# Designing a minibinder for ribosomal protein uL10

The target is large ribosomal subunit protein uL10 from the PVC group of bacteria, possibly just one domain of it.

Target sequence: MRPEKAAIQREIGEVLGKSRYAMLADYRGMKADQMASLRAQLRQAGTRMMVVPNSSLKYAAGAAGWQGLDGMVHGPTALVAGAGDVTAVAKILKAFAAANNIPVVRGGMMEGRVLTPEDIEALAVIEPREVLLAKLAGVLAGPMSGLVSVLKQTMSGIVCVLGAIEQKKKGQ

The site brings together the target's N-terminal helix, a short stretch of strand, and neighbouring helices and loops. The binder is an 81-residue minibinder that meets it mainly with its first two helices.

Starting binder: SRRRRERKLRKMRRMILLITREGMIFLDDGEYDTFERIWDSDEDEWSDDEVDDYFDALLSIMKSLEERDGIDFGIDDILND

Here is the predicted structure of the unmutated complex.
Amino acid sequence: MRPEKAAIQREIGEVLGKSRYAMLADYRGMKADQMASLRAQLRQAGTRMMVVPNSSLKYAAGAAGWQGLDGMVHGPTALVAGAGDVTAVAKILKAFAAANNIPVVRGGMMEGRVLTPEDIEALAVIEPREVLLAKLAGVLAGPMSGLVSVLKQTMSGIVCVLGAIEQKKKGQ
Amino acid sequence: SRRRRERKLRKMRRMILLITREGMIFLDDGEYDTFERIWDSDEDEWSDDEVDDYFDALLSIMKSLEERDGIDFGIDDILND
């Protein structure tokens, strides 16, 4: 194997070996300043974005146990992988795509499970684990019907949402 | 000669690495297809004509990226090495 191929494949393998999630996206049409901006936002979320040749991505993903990504590797493909907060990453990708129409997320994997683009969209609206645990504690003390409504509310106002659940319980 | 081929291959490996790390996002469809074909090919199976053709293709891509996209690869340094 050529040294430059081995270096790129090793780098991909190291990134995937440290990662809990990986997403693949189409970057066609993205300008240099857009890519730099997106990479900076993702790095703040503990996530690396890489543009690499597809055969090397498939090889390294297969070797690292990420072969579920193979069906998503075609044409211009960017790898987005890390071990940070996957919901933060999904939000960054959604917000960036809403502003620029790129990148287009094709799917991913998290902890051995294949993620569809719809799964990644759902991650973008999911509340942080702390908020979900607090809401579960509130639901266990009150009616189950409130959990679905609270889970669909945004991450902002978490304290207000927790307070509303507590007030509802006490007022009964 | 084997020495001349090996020097050219060494330059090509450096060119390929630089394009991969800094240039892939900028490649047009033709450049992308050409680069992926070179990347996927087996260096051990290249004829001397293929080495020359691929070298020229990589250089053309790098020059286009410098002229079109403003990337400074230091092409003269690579060629003179």
């Amino acid at each position: 194997m050529r040294p430059e191929k081995a270096a790129i494949q090793r780098e991909i393998g190291e990134v995937l070996g440290k990662s809990r999630y990986a997403m693949l996206a189409d970057y066609r049409g993205m300008k240099a300043d857009q890519m730099a901006s997106l990479r900076a936002q993702l790095r703040q979320a503990g996530t690396r974005m890489m543009v690499v040749p597809n055969s090397s991505l498939k090889y390294a993903a297969g070797a690292a146990g990420w072969q579920g990504l193979d069906g998503m590797v075609h044409g211009p493909t960017a790898l987005v992988a890390g071990a940070g907060d996957v919901t933060a990453v999904a939000k960054i990708l959604k917000a960036f795509a809403a502003a620029n129409n790129i990148p287009v997320v094709r799917g991913g994997m998290m902890e051995g499970r294949v993620l569809t683009p719809e799964d990644i969209e759902a991650l973008a609206v999911i509340e942080p684990r702390e908020v979900l645990l607090a809401k579960l504690a509130g639901v266990l003390a009150g009616p189950m019907s409130g959990l679905v409504s609270v889970l669909k509310q945004t991450m902002s106002g978490i304290v207000c949402v927790l307070g509303a659940i507590e007030q509802k319980k006490k007022g009964q | 000669s084997r020495r001349r081929r090996e020097r050219k291959l060494r330059k090509m490996r450096r060119m390929i690495l630089l394009i991969t790390r800094e240039g892939m996002i900028f490649l047009d469809d033709g450049e992308y297809d050409t680069f992926e074909r070179i990347w996927d090919s087996d260096e051990d199976e290249w004829s001397d004509d293929e080495v020359d053709d691929y070298f020229d293709a990589l250089l053309s891509i790098m020059k286009s990226l410098e002229e079109r996209d403003g990337i400074d690869f230091g092409i003269d340094d690579i060629l003179n090495d």

All structures and outcomes here come from computation, not measurement. Each trial makes one or more swaps in the template, meaning the best design so far.

## 1. What does E36M do in the second helix?

E36M leaves computed binding about the same. The binder's Glu36 only grazes the target's Asn54, whereas methionine rests against the target's Pro53. Meanwhile the binder's Tyr32 loses its hydrogen bond to target Asn54 and its contact with Gly75, so gain and loss may cancel. The template keeps Glu36.

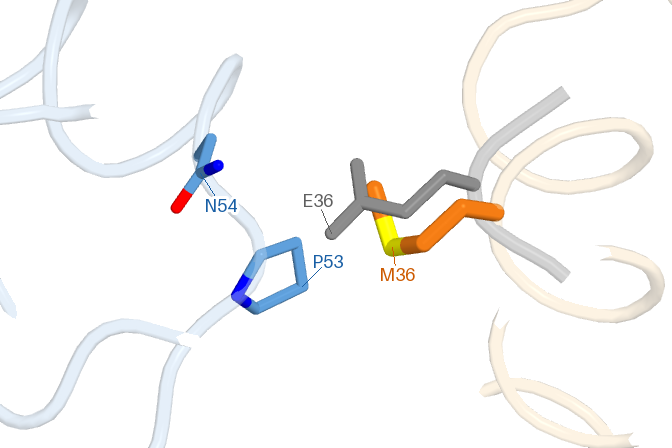
E36M beside target Pro53 and Asn54, with the old side chain in gray, the new one in orange and target residues in blue. Each close-up shows one of several predicted models, with close polar atoms joined by dashes; some don't hold up in repeat predictions, and the text doesn't count them.

## 2. How does D29M+E36D fare?

D29M+E36D comes out roughly level in the prediction. The binder's Met29 lies against the target's Arg28, which Asp29 hardly reaches, but it gives up a negative charge near that arginine. Binder Asp36 skims the target's Asn54 just as glutamate does. Neither swap is kept.

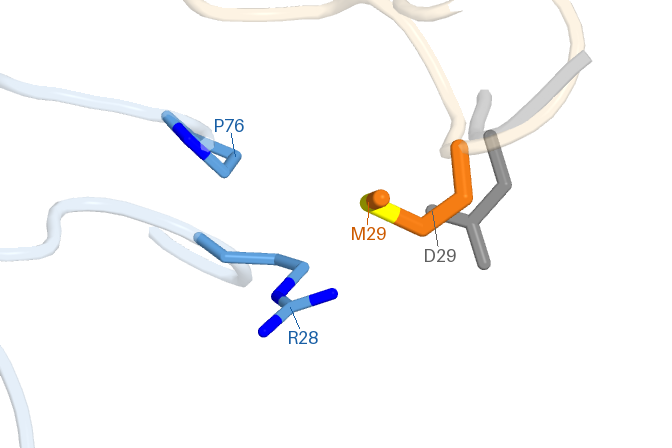
D29M with target Arg28 and Pro76.

## 3. What happens with M24L?

With M24L, predicted binding barely moves. The binder's Met24 sits on the target's Val52 and Pro53, and leucine reaches Val51 as well. Both side chains are nonpolar and similar in size, so they probably cover this hydrophobic patch about equally well. The template is unchanged.

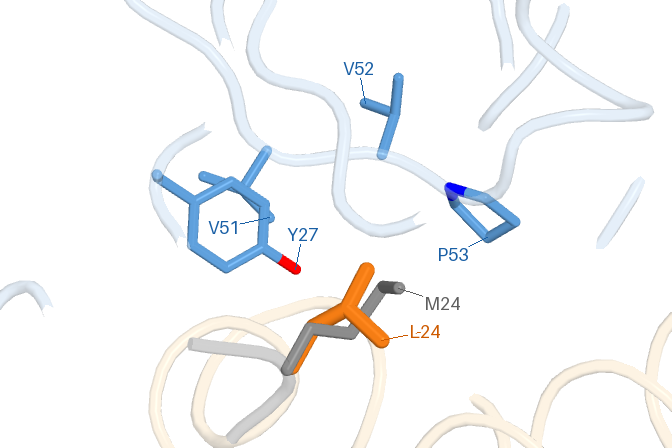
M24L with target Tyr27, Val51, Val52 and Pro53.

## 4. And I25Q, one position along?

I25Q is predicted to bind far more tightly. The binder's Ile25 presses against the target's Tyr27 and Met35, while glutamine keeps Met35 and trades Tyr27 for Val51. That shift alone hardly explains so large a gain, but the spot may suit a longer side chain with a nonpolar stem and a polar tip. This design becomes the template.

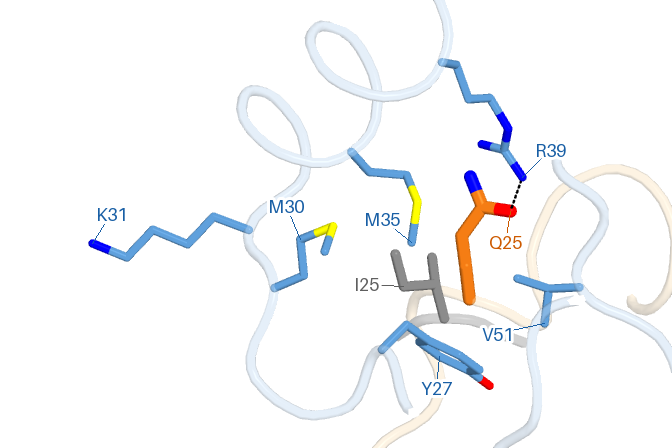
I25Q among target Tyr27, Met30, Lys31, Met35, Arg39 and Val51.

## 5. What comes of M24L+Q25E?

Computed binding goes up with M24L+Q25E. The binder's Leu24 covers the target's Val51, Val52 and Pro53, as Met24 does in this template. Binder Glu25 retains glutamine's contacts with target Met35 and Val51, adds Tyr27, and forms a salt bridge with Arg39.

The charge pair is a plausible explanation, since M24L made little difference earlier. Still, Q25E is not tested alone, so the gain belongs to the two swaps together. Both enter the template.

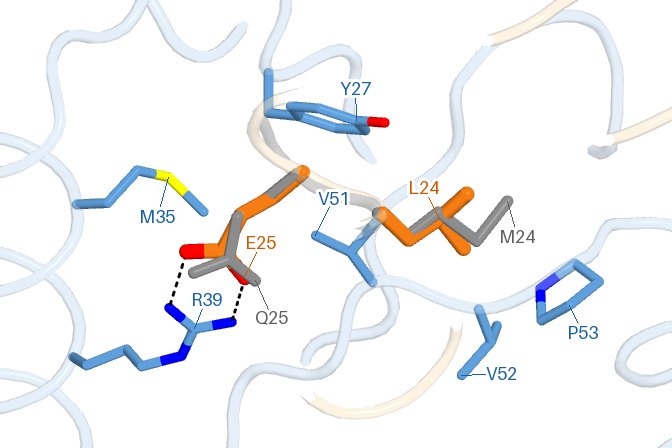
M24L+Q25E with target Tyr27, Met35, Arg39, Val51, Val52 and Pro53.

## 6. How does R13K compare?

R13K is less likely to bind, by the model. Both arginine and lysine at this first-helix position lie against the target's Glu4, and both are positive, so the contacts don't explain the drop. The template retains Arg13.

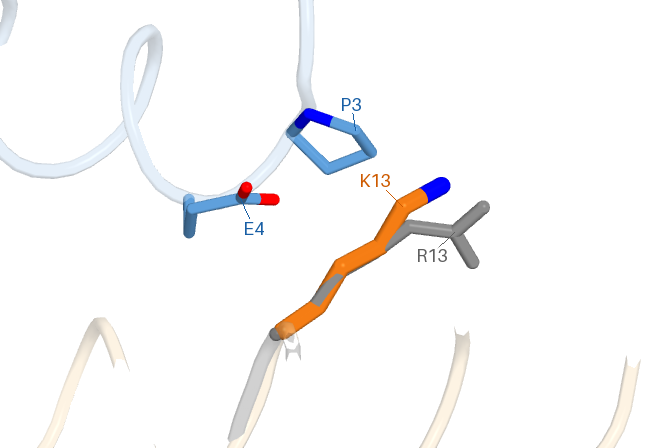
R13K near target Pro3 and Glu4.

## 7. Does E43Q change anything?

E43Q makes no real difference to the prediction. The binder's Glu43, in a loop, touches the target's Arg2 but also sits near the like charge of target Glu4. Glutamine keeps the contact and removes the repulsion, though it may also forfeit some attraction to the arginine. Glu43 stays.

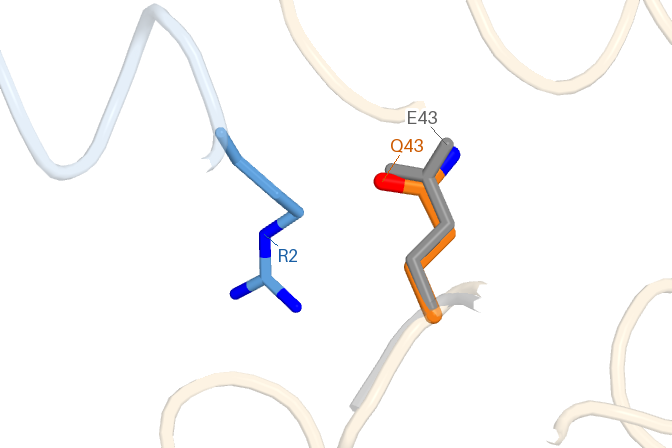
E43Q beside target Arg2.

## 8. What about D28M+E36D?

D28M+E36D comes out behind in the prediction. The binder's loop position 28 has no lasting contact with the target as either aspartate or methionine, and binder position 36 still only brushes the target's Asn54. The contacts offer no explanation, and neither swap can be singled out. Both are dropped.

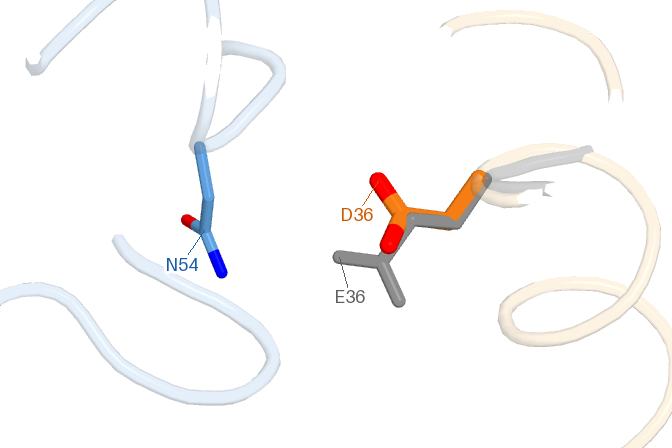
E36D beside target Asn54.

## 9. Where does R21K+E25D land?

The model finds R21K+E25D much less likely to bind. The binder's Lys21 preserves arginine's salt bridge to the target's Glu11 and adds contact with Ile8. Binder Asp25 has the same target partners as glutamate: Tyr27, Met35, Val51 and, through a salt bridge, Arg39.

No partner is lost, so the cause is unclear. The shorter side chains may make their charge pairs with poorer geometry, but either swap could be responsible. The template holds on to Arg21 and Glu25.

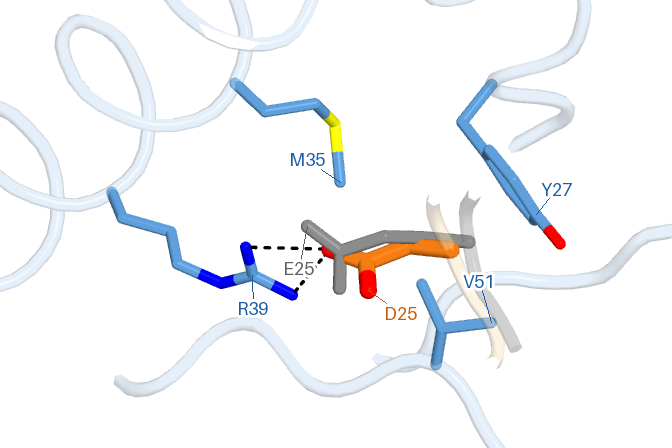
E25D with target Tyr27, Met35, Arg39 and Val51.

## 10. What follows from L17M+L27S?

Computed binding falls steeply with L17M+L27S, and the model cannot place the binder with confidence. In the template, the binder's Leu17 rests on the target's Glu4 and Ile8, while its loop residue Leu27 has no stable target contact. Methionine might fit the interface less well, or serine might remove hydrophobic support from the binder's own fold. Without a reliable structure both ideas are guesses, and both leucines remain.

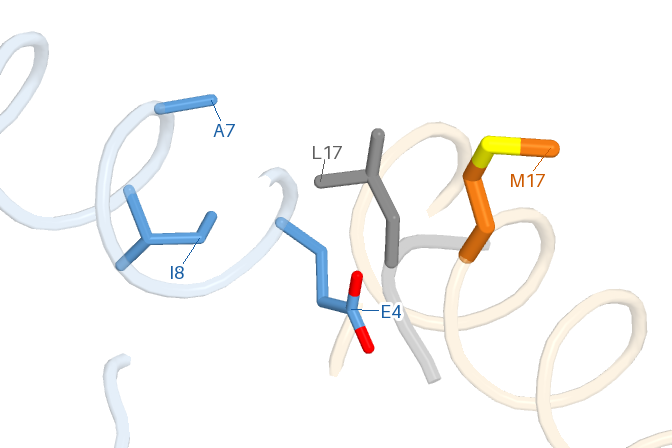
L17M with target Glu4, Ala7 and Ile8.

## 11. What is the effect of W39Y?

W39Y comes out ahead in the prediction. The binder's Trp39 lies against the target's Glu4, Lys5, Ile8 and Pro53 and hydrogen-bonds to Ser55 and Ser56. Tyrosine gives up Glu4, Ile8 and Ser55, but stays on Lys5 and Pro53 and both touches and hydrogen-bonds to Ser56. Backbone hydrogen bonds with target Arg2 and Lys5 persist.

The smaller ring may sit more comfortably while still offering a flat face and a polar group. Tyr39 joins the template.

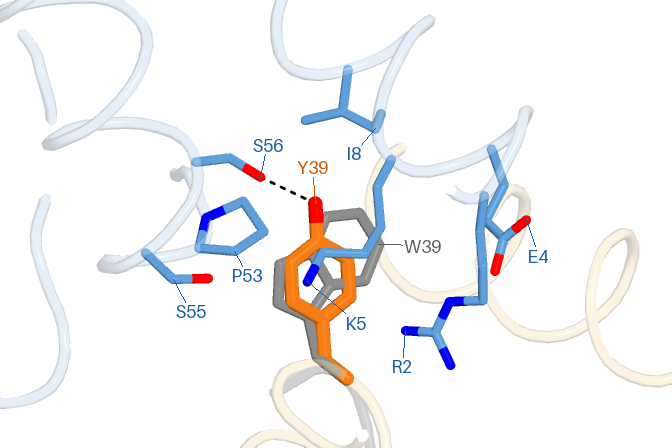
W39Y among target Arg2, Glu4, Lys5, Ile8, Pro53, Ser55 and Ser56.

## 12. How does D40N play out?

D40N is predicted to bind more weakly. The binder's Asp40 hydrogen-bonds to the target's Ser55, and so does asparagine. The difference may lie in charge, since a carboxylate is generally a stronger acceptor than an amide and this part of the target carries basic residues. Asp40 is retained.

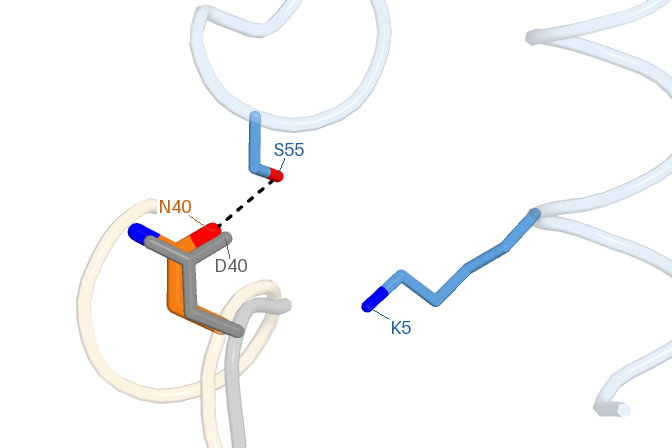
D40N with target Lys5 and Ser55.

## 13. What does L24H bring?

With L24H, computed binding goes down sharply. Histidine keeps the binder's contacts with target Val51 and Pro53 but loses Val52. Elsewhere, binder Tyr32 gains a hydrogen bond to target Asn54, and binder Glu36 meets target Pro53. A rigid, polar ring probably suits this hydrophobic patch less well than leucine or methionine does. The template keeps Leu24.

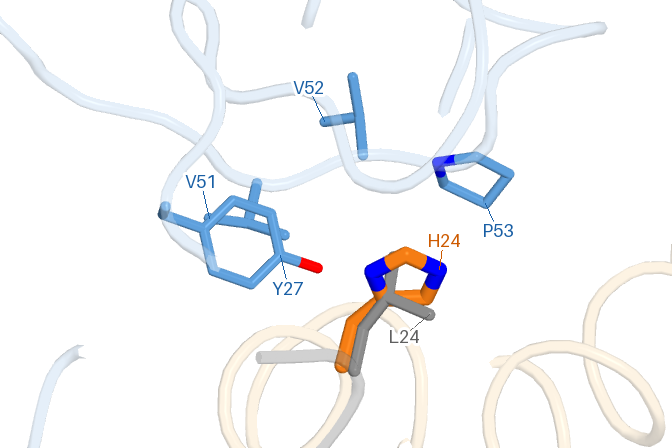
L24H with target Tyr27, Val51, Val52 and Pro53.

## 14. How do things stand with L24F+Y32M?

L24F+Y32M finishes far behind in the prediction. The binder's Phe24 touches the target's Val51, Val52 and Pro53, as leucine does. Binder Tyr32 lies on the target's loop at Gly75 and Pro76, whereas Met32 leaves that loop and only just reaches target Tyr27. The lost loop contact could be costly, as could a bulky ring at position 24, and this trial cannot separate them. Neither swap is carried forward.

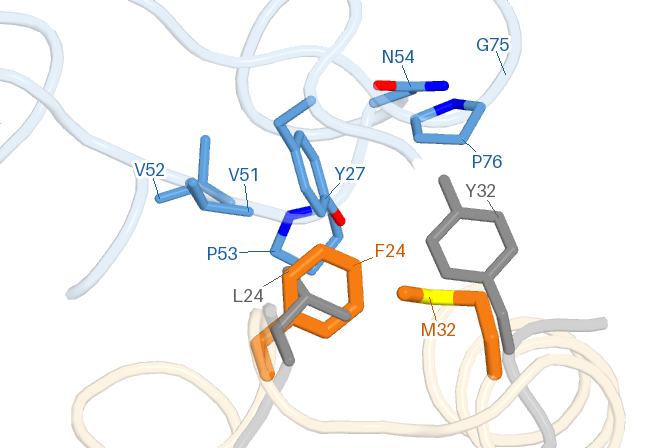
L24F+Y32M with target Tyr27, Val51, Val52, Pro53, Asn54, Gly75 and Pro76.

## 15. What does Y39L do?

Y39L is predicted to bind far more weakly. The binder's Leu39 keeps the backbone hydrogen bonds with target Arg2 and Lys5 and still touches Lys5 and Pro53, but it loses Ser56 entirely. New hydrogen bonds from binder Tyr32 to target Asn54, and from binder Glu36 to that residue's backbone, do not make up for the swap.

Tryptophan and tyrosine each offer an aromatic ring and a hydrogen bond to Ser56, which suggests that one or both features matter. Tyr39 stays.

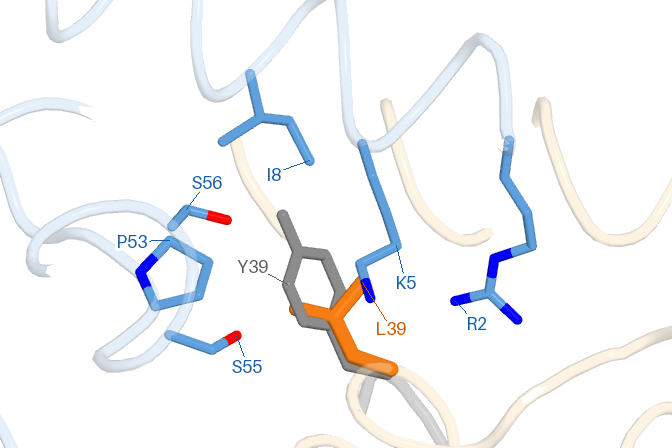
Y39L with target Arg2, Lys5, Ile8, Pro53, Ser55 and Ser56.

## The final design

The best design is the one from trial 11, carrying M24L+I25E+W39Y relative to the start. It is predicted to bind far more tightly than the starting binder, and the model is confident in its interface.

Final binder: SRRRRERKLRKMRRMILLITREGLEFLDDGEYDTFERIYDSDEDEWSDDEVDDYFDALLSIMKSLEERDGIDFGIDDILND

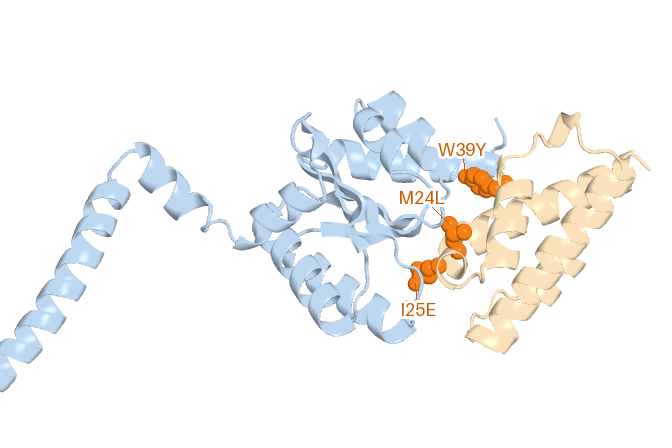
The final complex, with the target in pale blue, the binder in pale orange and side chains that differ from the start as orange spheres.

## What this target wants from a binder

On the binder's first helix, the predictions favor a nonpolar, non-aromatic side chain at position 24, such as leucine or methionine, over the target's Val51, Val52 and Pro53. At position 25 they favor length and a polar tip, with the best design using glutamate to lie along target Met35 and Val51 and pair with Arg39. Binder Arg13 is preferred to lysine beside target Glu4.

On the second helix, they favor tyrosine at position 39, resting on the target's Lys5 and Pro53 and hydrogen-bonding to Ser56. Next to it, aspartate at position 40 is the preferred partner for target Ser55.

Binder Leu17 on target Ile8, Arg21 paired with target Glu11, and Tyr32 on the target's Gly75 and Pro76 also carry the interface. They are sensible to keep, although each was changed only alongside another swap. Binder positions 29, 36 and 43 show no clear preference.

The predictions argue against histidine at binder position 24, leucine at 39, an uncharged amide at 40, and shortening the charged side chains at 21 and 25 together. Throughout, they reward a side chain's fit to its spot more consistently than they reward extra contacts.